Editing a minibinder against a type I restriction-modification specificity protein

The surface this binder covers is mostly helical, with hydrophobic side chains set among polar ones and a loop from near the target's N-terminus running alongside. It belongs to a type I restriction modification DNA specificity domain-containing protein from Desulfitobacterium hafniense. All structures and binding effects here are inferred by computation, and none is measured.

Target sequence: MFPQAGNDVPKVRFAGFTEPWASRKLGEVAEIVRGASPRPIQDPKWFDEKSNVGWLRISDVSVQDGRVHYLEQHISKAGQKKTRVLTQPHLLLSIAASVGKPVINYVNTGVHDGFLIFQNPNFEIEFMFQWLKMFEEQWLKYGQPGSQINLNSDIVKNQDISIPTKEEQKHIGNLFLNLDNQVFVRQQKLDQLNQLKRSYLQRMFL

Starting binder, 77 residues: MNFKESSMLGLLLLAYGVMGFIAEQIKDKKLKKEFMKLYKKAADLIKNEDMNDKEVRREMLSLLIEMNEIYEESKKQ

The two are predicted to dock like this:
Amino acid sequence: MFPQAGNDVPKVRFAGFTEPWASRKLGEVAEIVRGASPRPIQDPKWFDEKSNVGWLRISDVSVQDGRVHYLEQHISKAGQKKTRVLTQPHLLLSIAASVGKPVINYVNTGVHDGFLIFQNPNFEIEFMFQWLKMFEEQWLKYGQPGSQINLNSDIVKNQDISIPTKEEQKHIGNLFLNLDNQVFVRQQKLDQLNQLKRSYLQRMFL
Amino acid sequence: MNFKESSMLGLLLLAYGVMGFIAEQIKDKKLKKEFMKLYKKAADLIKNEDMNDKEVRREMLSLLIEMNEIYEESKKQ
């Protein structure tokens, strides 16, 4: 409910804002499973550019900052039988190469064994994506000094999280999704202005 | 302050800053006026209250969510 003319702060308060956030383990709010790879992965029969199922790679995650709308490589029908295929958006987490990067897939996705999949979530995906982004650098505590981070499903399942009600999660998720969109739009405008400046400078000095 | 609390404060202040840009996108004059009342109250919290206080941060989050809901409503019109 929005505020009326002459009234103070809006009268609507979202349910759950007064409740303490609950302590949970990540394994209590989703079924966390590892992806799978066809073997040997180098065999070209696993891939088919005409397939409607993409093959998730960490480079796709990095260039899209975790919100995957496009996958360059595609997995064949034969490969799909040897991996975990997602046909709905899911929350994922990288555990190899660039460790601890959260992902939401917005396209049909084959998920290799370098990722974990949060199945049947009892949380809002947009909320948990932001939590995992916030937490990304904290996975370093599971590495030994001078060694690679050794992240696996058992570590992730046992990670503590403080989590609000599902209703509060939805509102927080929407807030930060809109924040991400505003940042993205501003970055695109900045890139466009820099391109225009470069073009103008080239013409000025010709 | 622990890691989570420090990160929350930073995110709340970033979200508050972005709300200034969002205000410019609201075309409906009535909704913009309501939005700006909340924006001013959020600014007053930052200026007049201790943002290290968990209850103050919870109030800020609530204000930001309410502003975001006005923004979502403005996009329907």

The binder starts out using its first and third helices, plus its N-terminal loop, to contact the target. A script chooses the edits, which are always in the binder. Each mutant is built from and compared with the best design so far, called the template. Residues belong to the binder unless marked as the target's.

1. Predicted affinity after M8F stands about level with that of the template. M8, in helix 1, rests against target W21. Phenylalanine might seem a natural partner for that tryptophan, but the binder shifts and the new ring only grazes target M134, while F3 loses its own contact with that methionine. The extra aromatic surface apparently finds no snug place in this pose, and the edit is dropped.

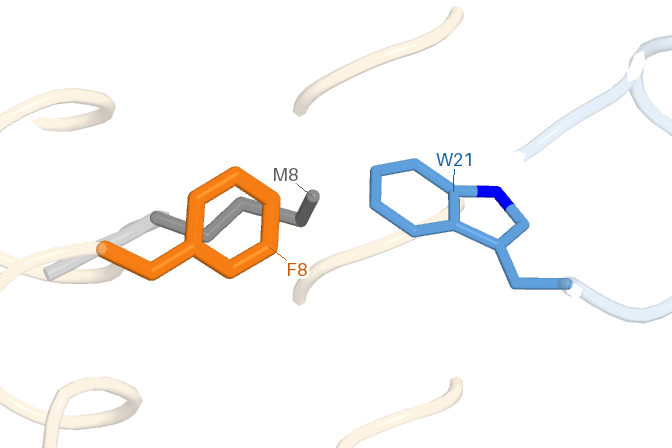
M8F beside target W21, with the old side chain in gray, the new one in orange and the target in blue. Only one of the repeated predictions is pictured each time, with dashes for its possible hydrogen bonds; the text goes by what most predictions agree on, which may be fewer bonds.

2. N68D is predicted to weaken binding to the target. N68, in helix 3, lies against target L175 and hydrogen bonds to target N178. The mutant cannot be placed reliably, so its contacts are unknown. Aspartate has nearly the same shape, but it lacks the amide's hydrogen bond donor and would put a charge beside a leucine, either of which could explain the loss. N68 stays.

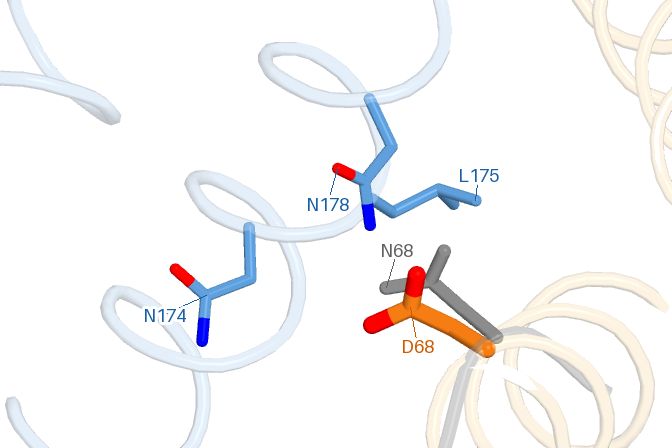
N68D laid onto the template's pose, with target N174, L175 and N178.

3. When F3H/I22Y/S62N is introduced into the template, modelled binding is essentially unchanged. In the N-terminal loop, H3 gains a hydrogen bond to target Q138 but lacks the contact F3 makes with target M134. In helix 1, Y22 keeps the packing against target Q182 and adds a hydrogen bond to the backbone of target L179. In helix 3, where S62 only brushes target F17, N62 bonds to that residue's backbone and sits against target F14 and G16. Gains and costs may cancel, or each edit may matter little here. None is carried forward.

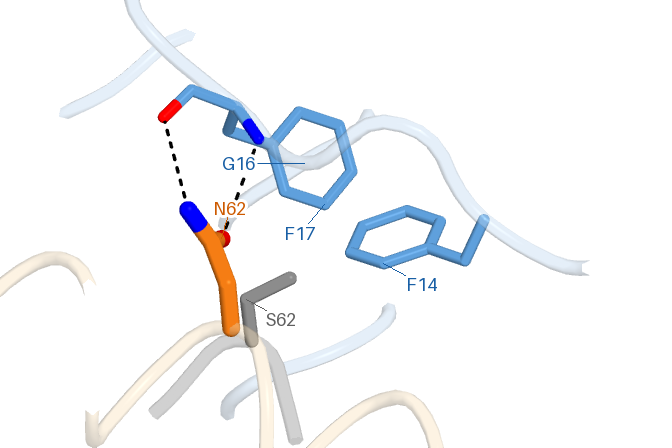
S62N with target F14, G16 and F17.

4. The computed effect of Y71M is reduced target engagement relative to the template. Y71, in helix 3, leans on target N178 and hydrogen bonds to target Q182. No dependable pose emerges for the mutant. Methionine removes both the rigid ring and the hydroxyl, so this result alone cannot say which matters. The template keeps Y71.

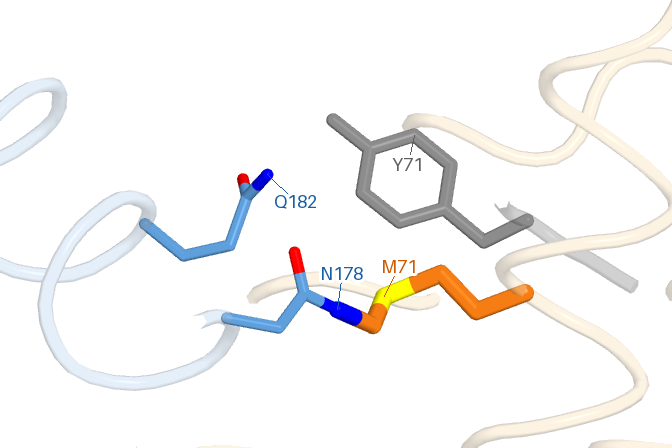
Y71M with target N178 and Q182.

5. Binding after I65S is expected to be worse than that of the template. I65 reaches from helix 3 to target F14 and H171, spanning the target's loop and a neighbouring helix. How the mutant would dock is uncertain, but a small polar serine probably leaves that space poorly filled and buries less hydrophobic surface. The edit is discarded.

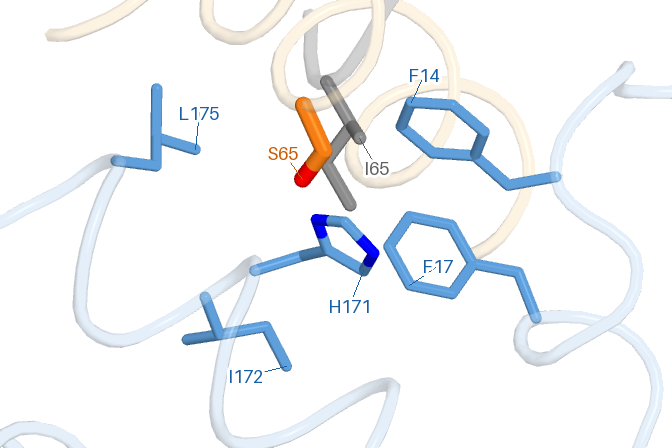
I65S with target F14, F17, H171, I172 and L175.

6. F3M/K37R/I70S in the binder weakens predicted binding. F3 contacts target M134 and Q138, whereas K37 in helix 2 and I70 in helix 3 have no consistent partner on the target. The mutant's placement is unresolved. Losing the aromatic ring is one plausible cause, and serine could also make helix 3 less stable, but the edits cannot be separated. All are dropped.

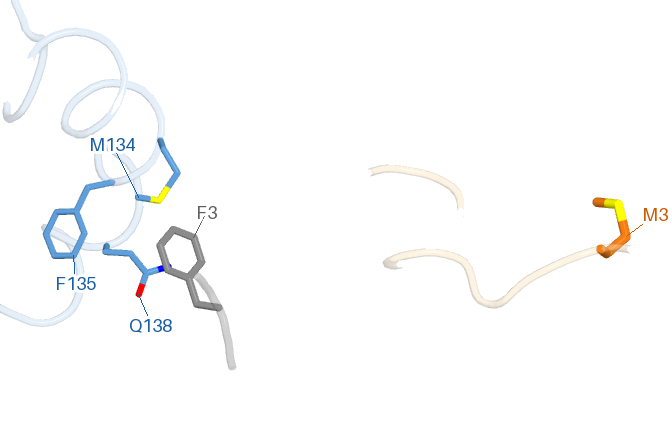
F3M laid onto the template's pose, with target M134, F135 and Q138.

7. Computed affinity after V18K falls below that of the template. V18, in helix 1, nestles against target L179 and Q182, and the lysine version has no well-defined binding mode. A long, charged side chain is probably hard to fit and costly to strip of water where a compact valine meets a leucine. V18 is retained.

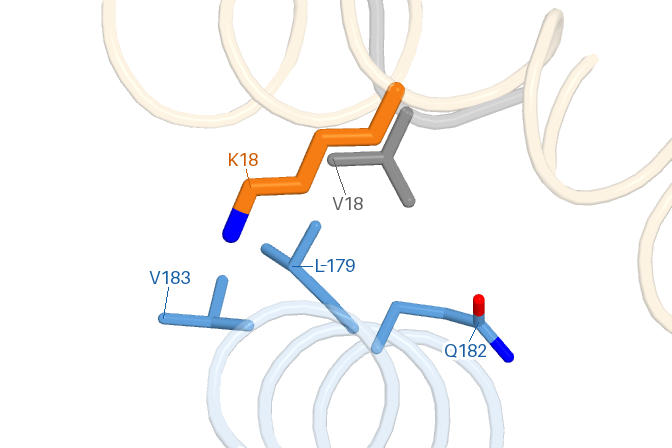
V18K laid onto the template's pose, with target L179, Q182 and V183.

8. L11R is predicted to strengthen binding to the target. L11, in helix 1, touches target F176. With the binder in a shifted pose, R11 keeps that contact, adds packing against target M134 and hydrogen bonds to target Q130. Arginine seems to suit this mixed patch because its hydrocarbon stem can stand in for leucine while its tip reaches a polar partner. This mutant becomes the template.

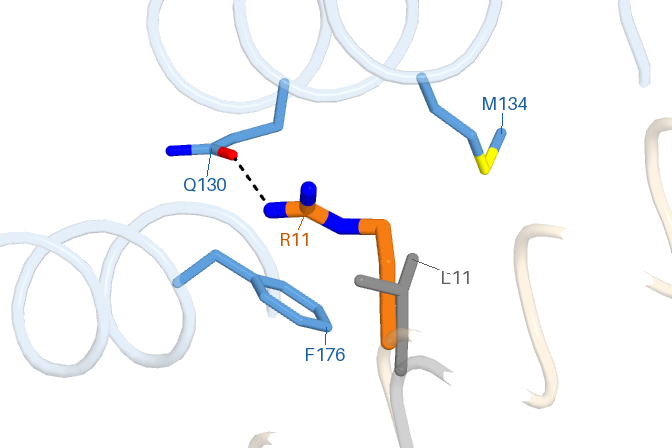
L11R with target Q130, M134 and F176.

9. When S62N is introduced into the new template, modelled binding is greatly improved. S62 only skims target V12 and F14. N62 settles against target F14 and G16 and hydrogen bonds to the backbone of target F17, so the longer amide appears to reach a main-chain group that serine cannot. The gain comes even though F3 loses contact with target F135 and Q138, and S7 with target M134.

The same asparagine contacts bring no net benefit in mutant 3. The accompanying edits there may mask the gain, or it may depend on R11. S62N is carried forward.

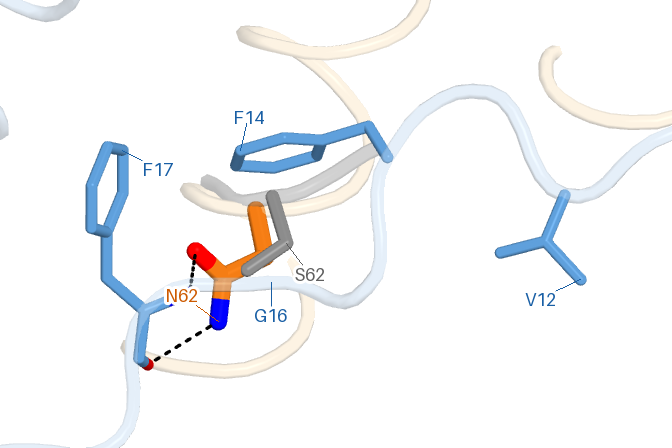
S62N with target V12, F14, G16 and F17.

10. The predicted effect of M8F/L12I/I46K is improved target engagement relative to the template. M8 now contacts target M134, whereas F8 fits against target W21, M134 and F176 as the pose shifts again. In helix 1, I12 lightly touches target F176, where L12 has no lasting contact. Position 46, in helix 2, has no regular target partner before or after. M1 also meets target W21 and N2 meets target W131 and I161, while A15 loses target L179 and V18 loses target Q182.

F8 is a tempting explanation, but this mutant does not isolate it, and M8F alone makes little difference in the starting design. Any benefit probably depends on the surrounding sequence and pose. All three edits enter the template.

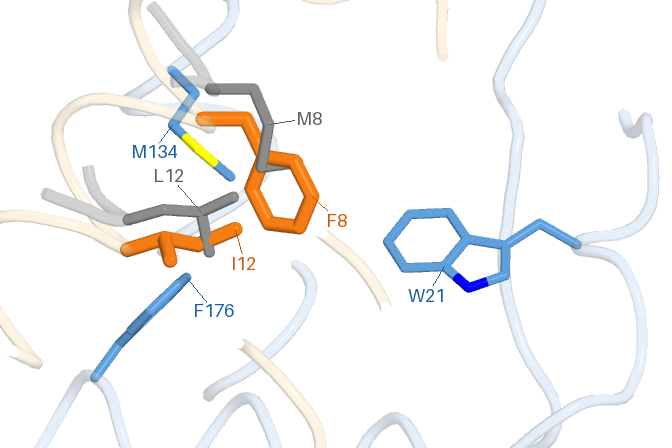
M8F/L12I with target W21, M134 and F176.

11. Binding after Y71F is computed to be on par with that of the template. The hydrogen bond to target Q182 disappears, and the ring keeps only glancing contact with target N178 and Q182. Read alongside Y71M, which is made in an earlier template, this suggests that the aromatic ring matters more than its hydroxyl. Y71 stays.

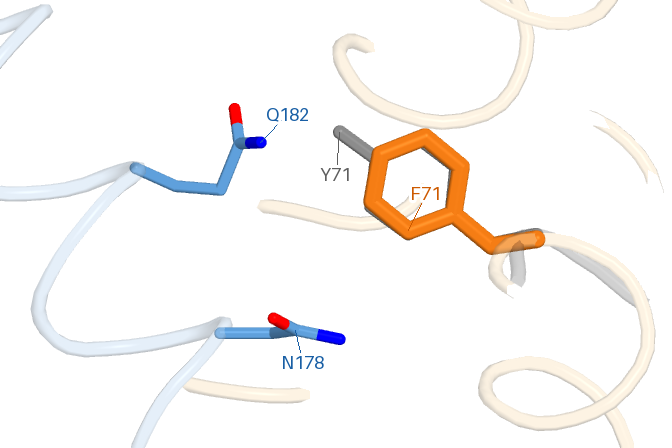
Y71F with target N178 and Q182.

12. E34K in the binder leaves predicted binding much as it is. E34, in helix 2, forms a salt bridge with target R13, and lysine finds no stable replacement contact. E66 and I70 also come away from target R13, and E69 loses its hydrogen bond to target H171. The contacts do not explain why this costs so little, although exposed salt bridges often contribute only modestly in water. The edit is not kept.

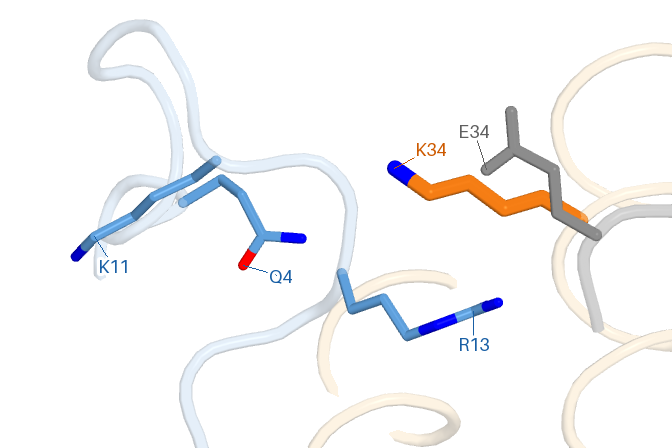
E34K with target Q4, K11 and R13.

13. Modelled affinity after F8V stands below that of the template. Where F8 spans target W21, M134 and F176, valine scarcely reaches the methionine. The N-terminus also loosens: M1 leaves target W21, and N2 loses target I161 and its bond to the backbone of target S162. V18 regains target Q182, evidently without making up the difference. This single edit supports a role for F8 and suggests that the position needs size as well as hydrophobicity. F8 remains.

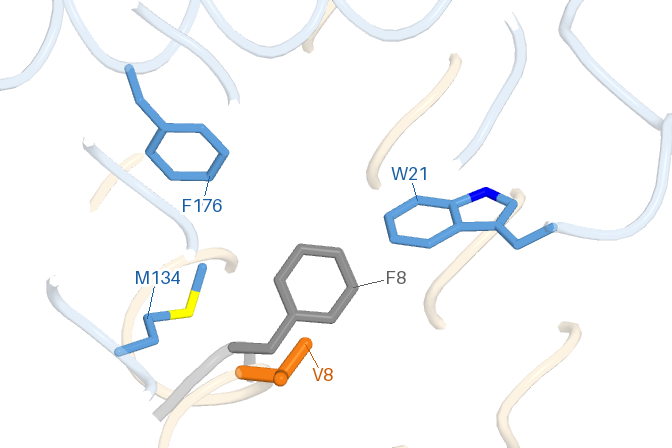
F8V with target W21, M134 and F176.

14. R58N is expected to leave binding about unchanged. R58, in helix 3, lies against target T18, hydrogen bonds to the backbone of target T18 and E19, and pairs with the charge of target E168. N58 maintains none of this. Elsewhere, A15 picks up target L175 and V18 picks up target Q182, while E66 loses target R13. The new packing may compensate, or the arginine's bonds may barely repay the cost of ordering and desolvating it. The template keeps R58.

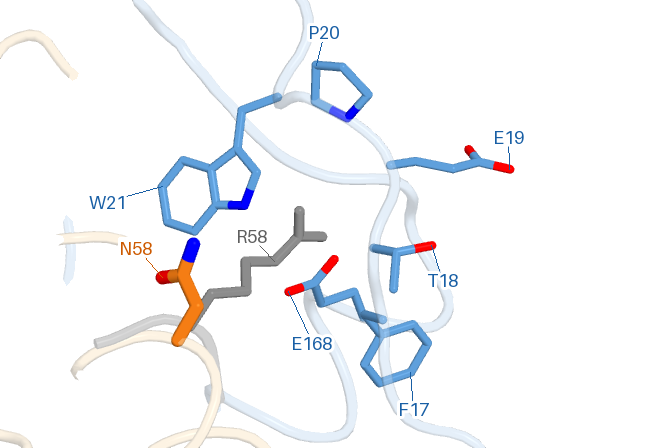
R58N with target F17, T18, E19, P20, W21 and E168.

15. When L14E is introduced into the template, predicted binding is essentially unchanged. In helix 1, E14 rests on target L179 as L14 does, presumably through its methylene groups, with the carboxylate left in water. Again A15 gains target L175, V18 gains target Q182 and E66 loses target R13. Charge beside a target leucine can thus be tolerated, perhaps depending on how exposed it stays. The edit is not adopted.

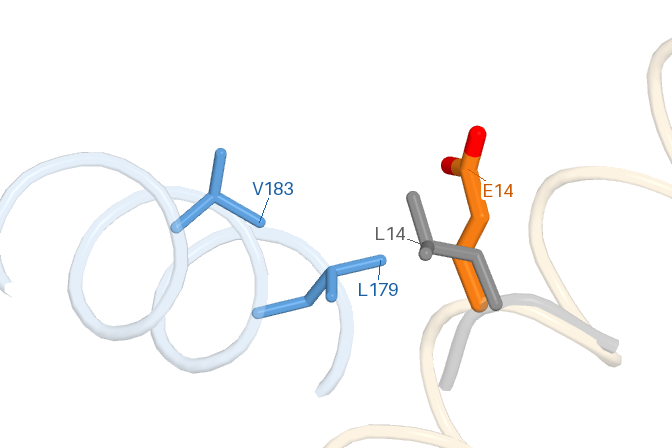
L14E with target L179 and V183.

The best design overall is mutant 10, which carries M8F/L11R/L12I/I46K/S62N. It is predicted to bind far better than the starting binder, and its interface is modelled with confidence.

Final sequence: MNFKESSFLGRILLAYGVMGFIAEQIKDKKLKKEFMKLYKKAADLKKNEDMNDKEVRREMLNLLIEMNEIYEESKKQ

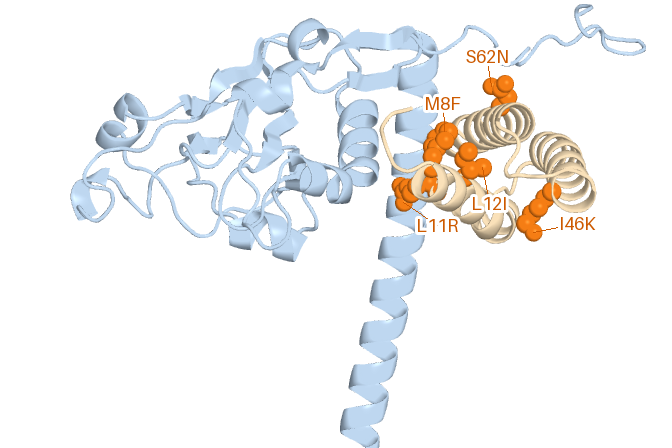
The whole final complex, with the target in pale blue, the binder in pale orange and side chains that differ from the start as orange spheres.

For this target, the predictions favor hydrophobic packing combined with well-placed polar groups. On helix 1, that means a large aromatic at position 8 against target W21, M134 and F176, provided the pose seats it. It also means arginine at 11, which in the final model shares that patch while bonding to target Q130 and forming a salt bridge with target D180. Position 18, beside target L179, favors compact, nonpolar valine over lysine.

On helix 3, the largest predicted gain comes from asparagine at 62, which reaches the backbone of target F17 in a binder that already has R11. The predictions also favor a bulky hydrophobe at 65 against target F14 and H171, a neutral amide at 68 by target L175 and N178, and an aromatic ring at 71.

The edits to avoid, by these predictions, are those that shrink positions 8 or 65, put lysine at 18 or aspartate at 68, or remove the ring at 71. The salt bridges from 34 and 58, the hydroxyl at 71 and the leucine at 14 each look replaceable when changed one at a time.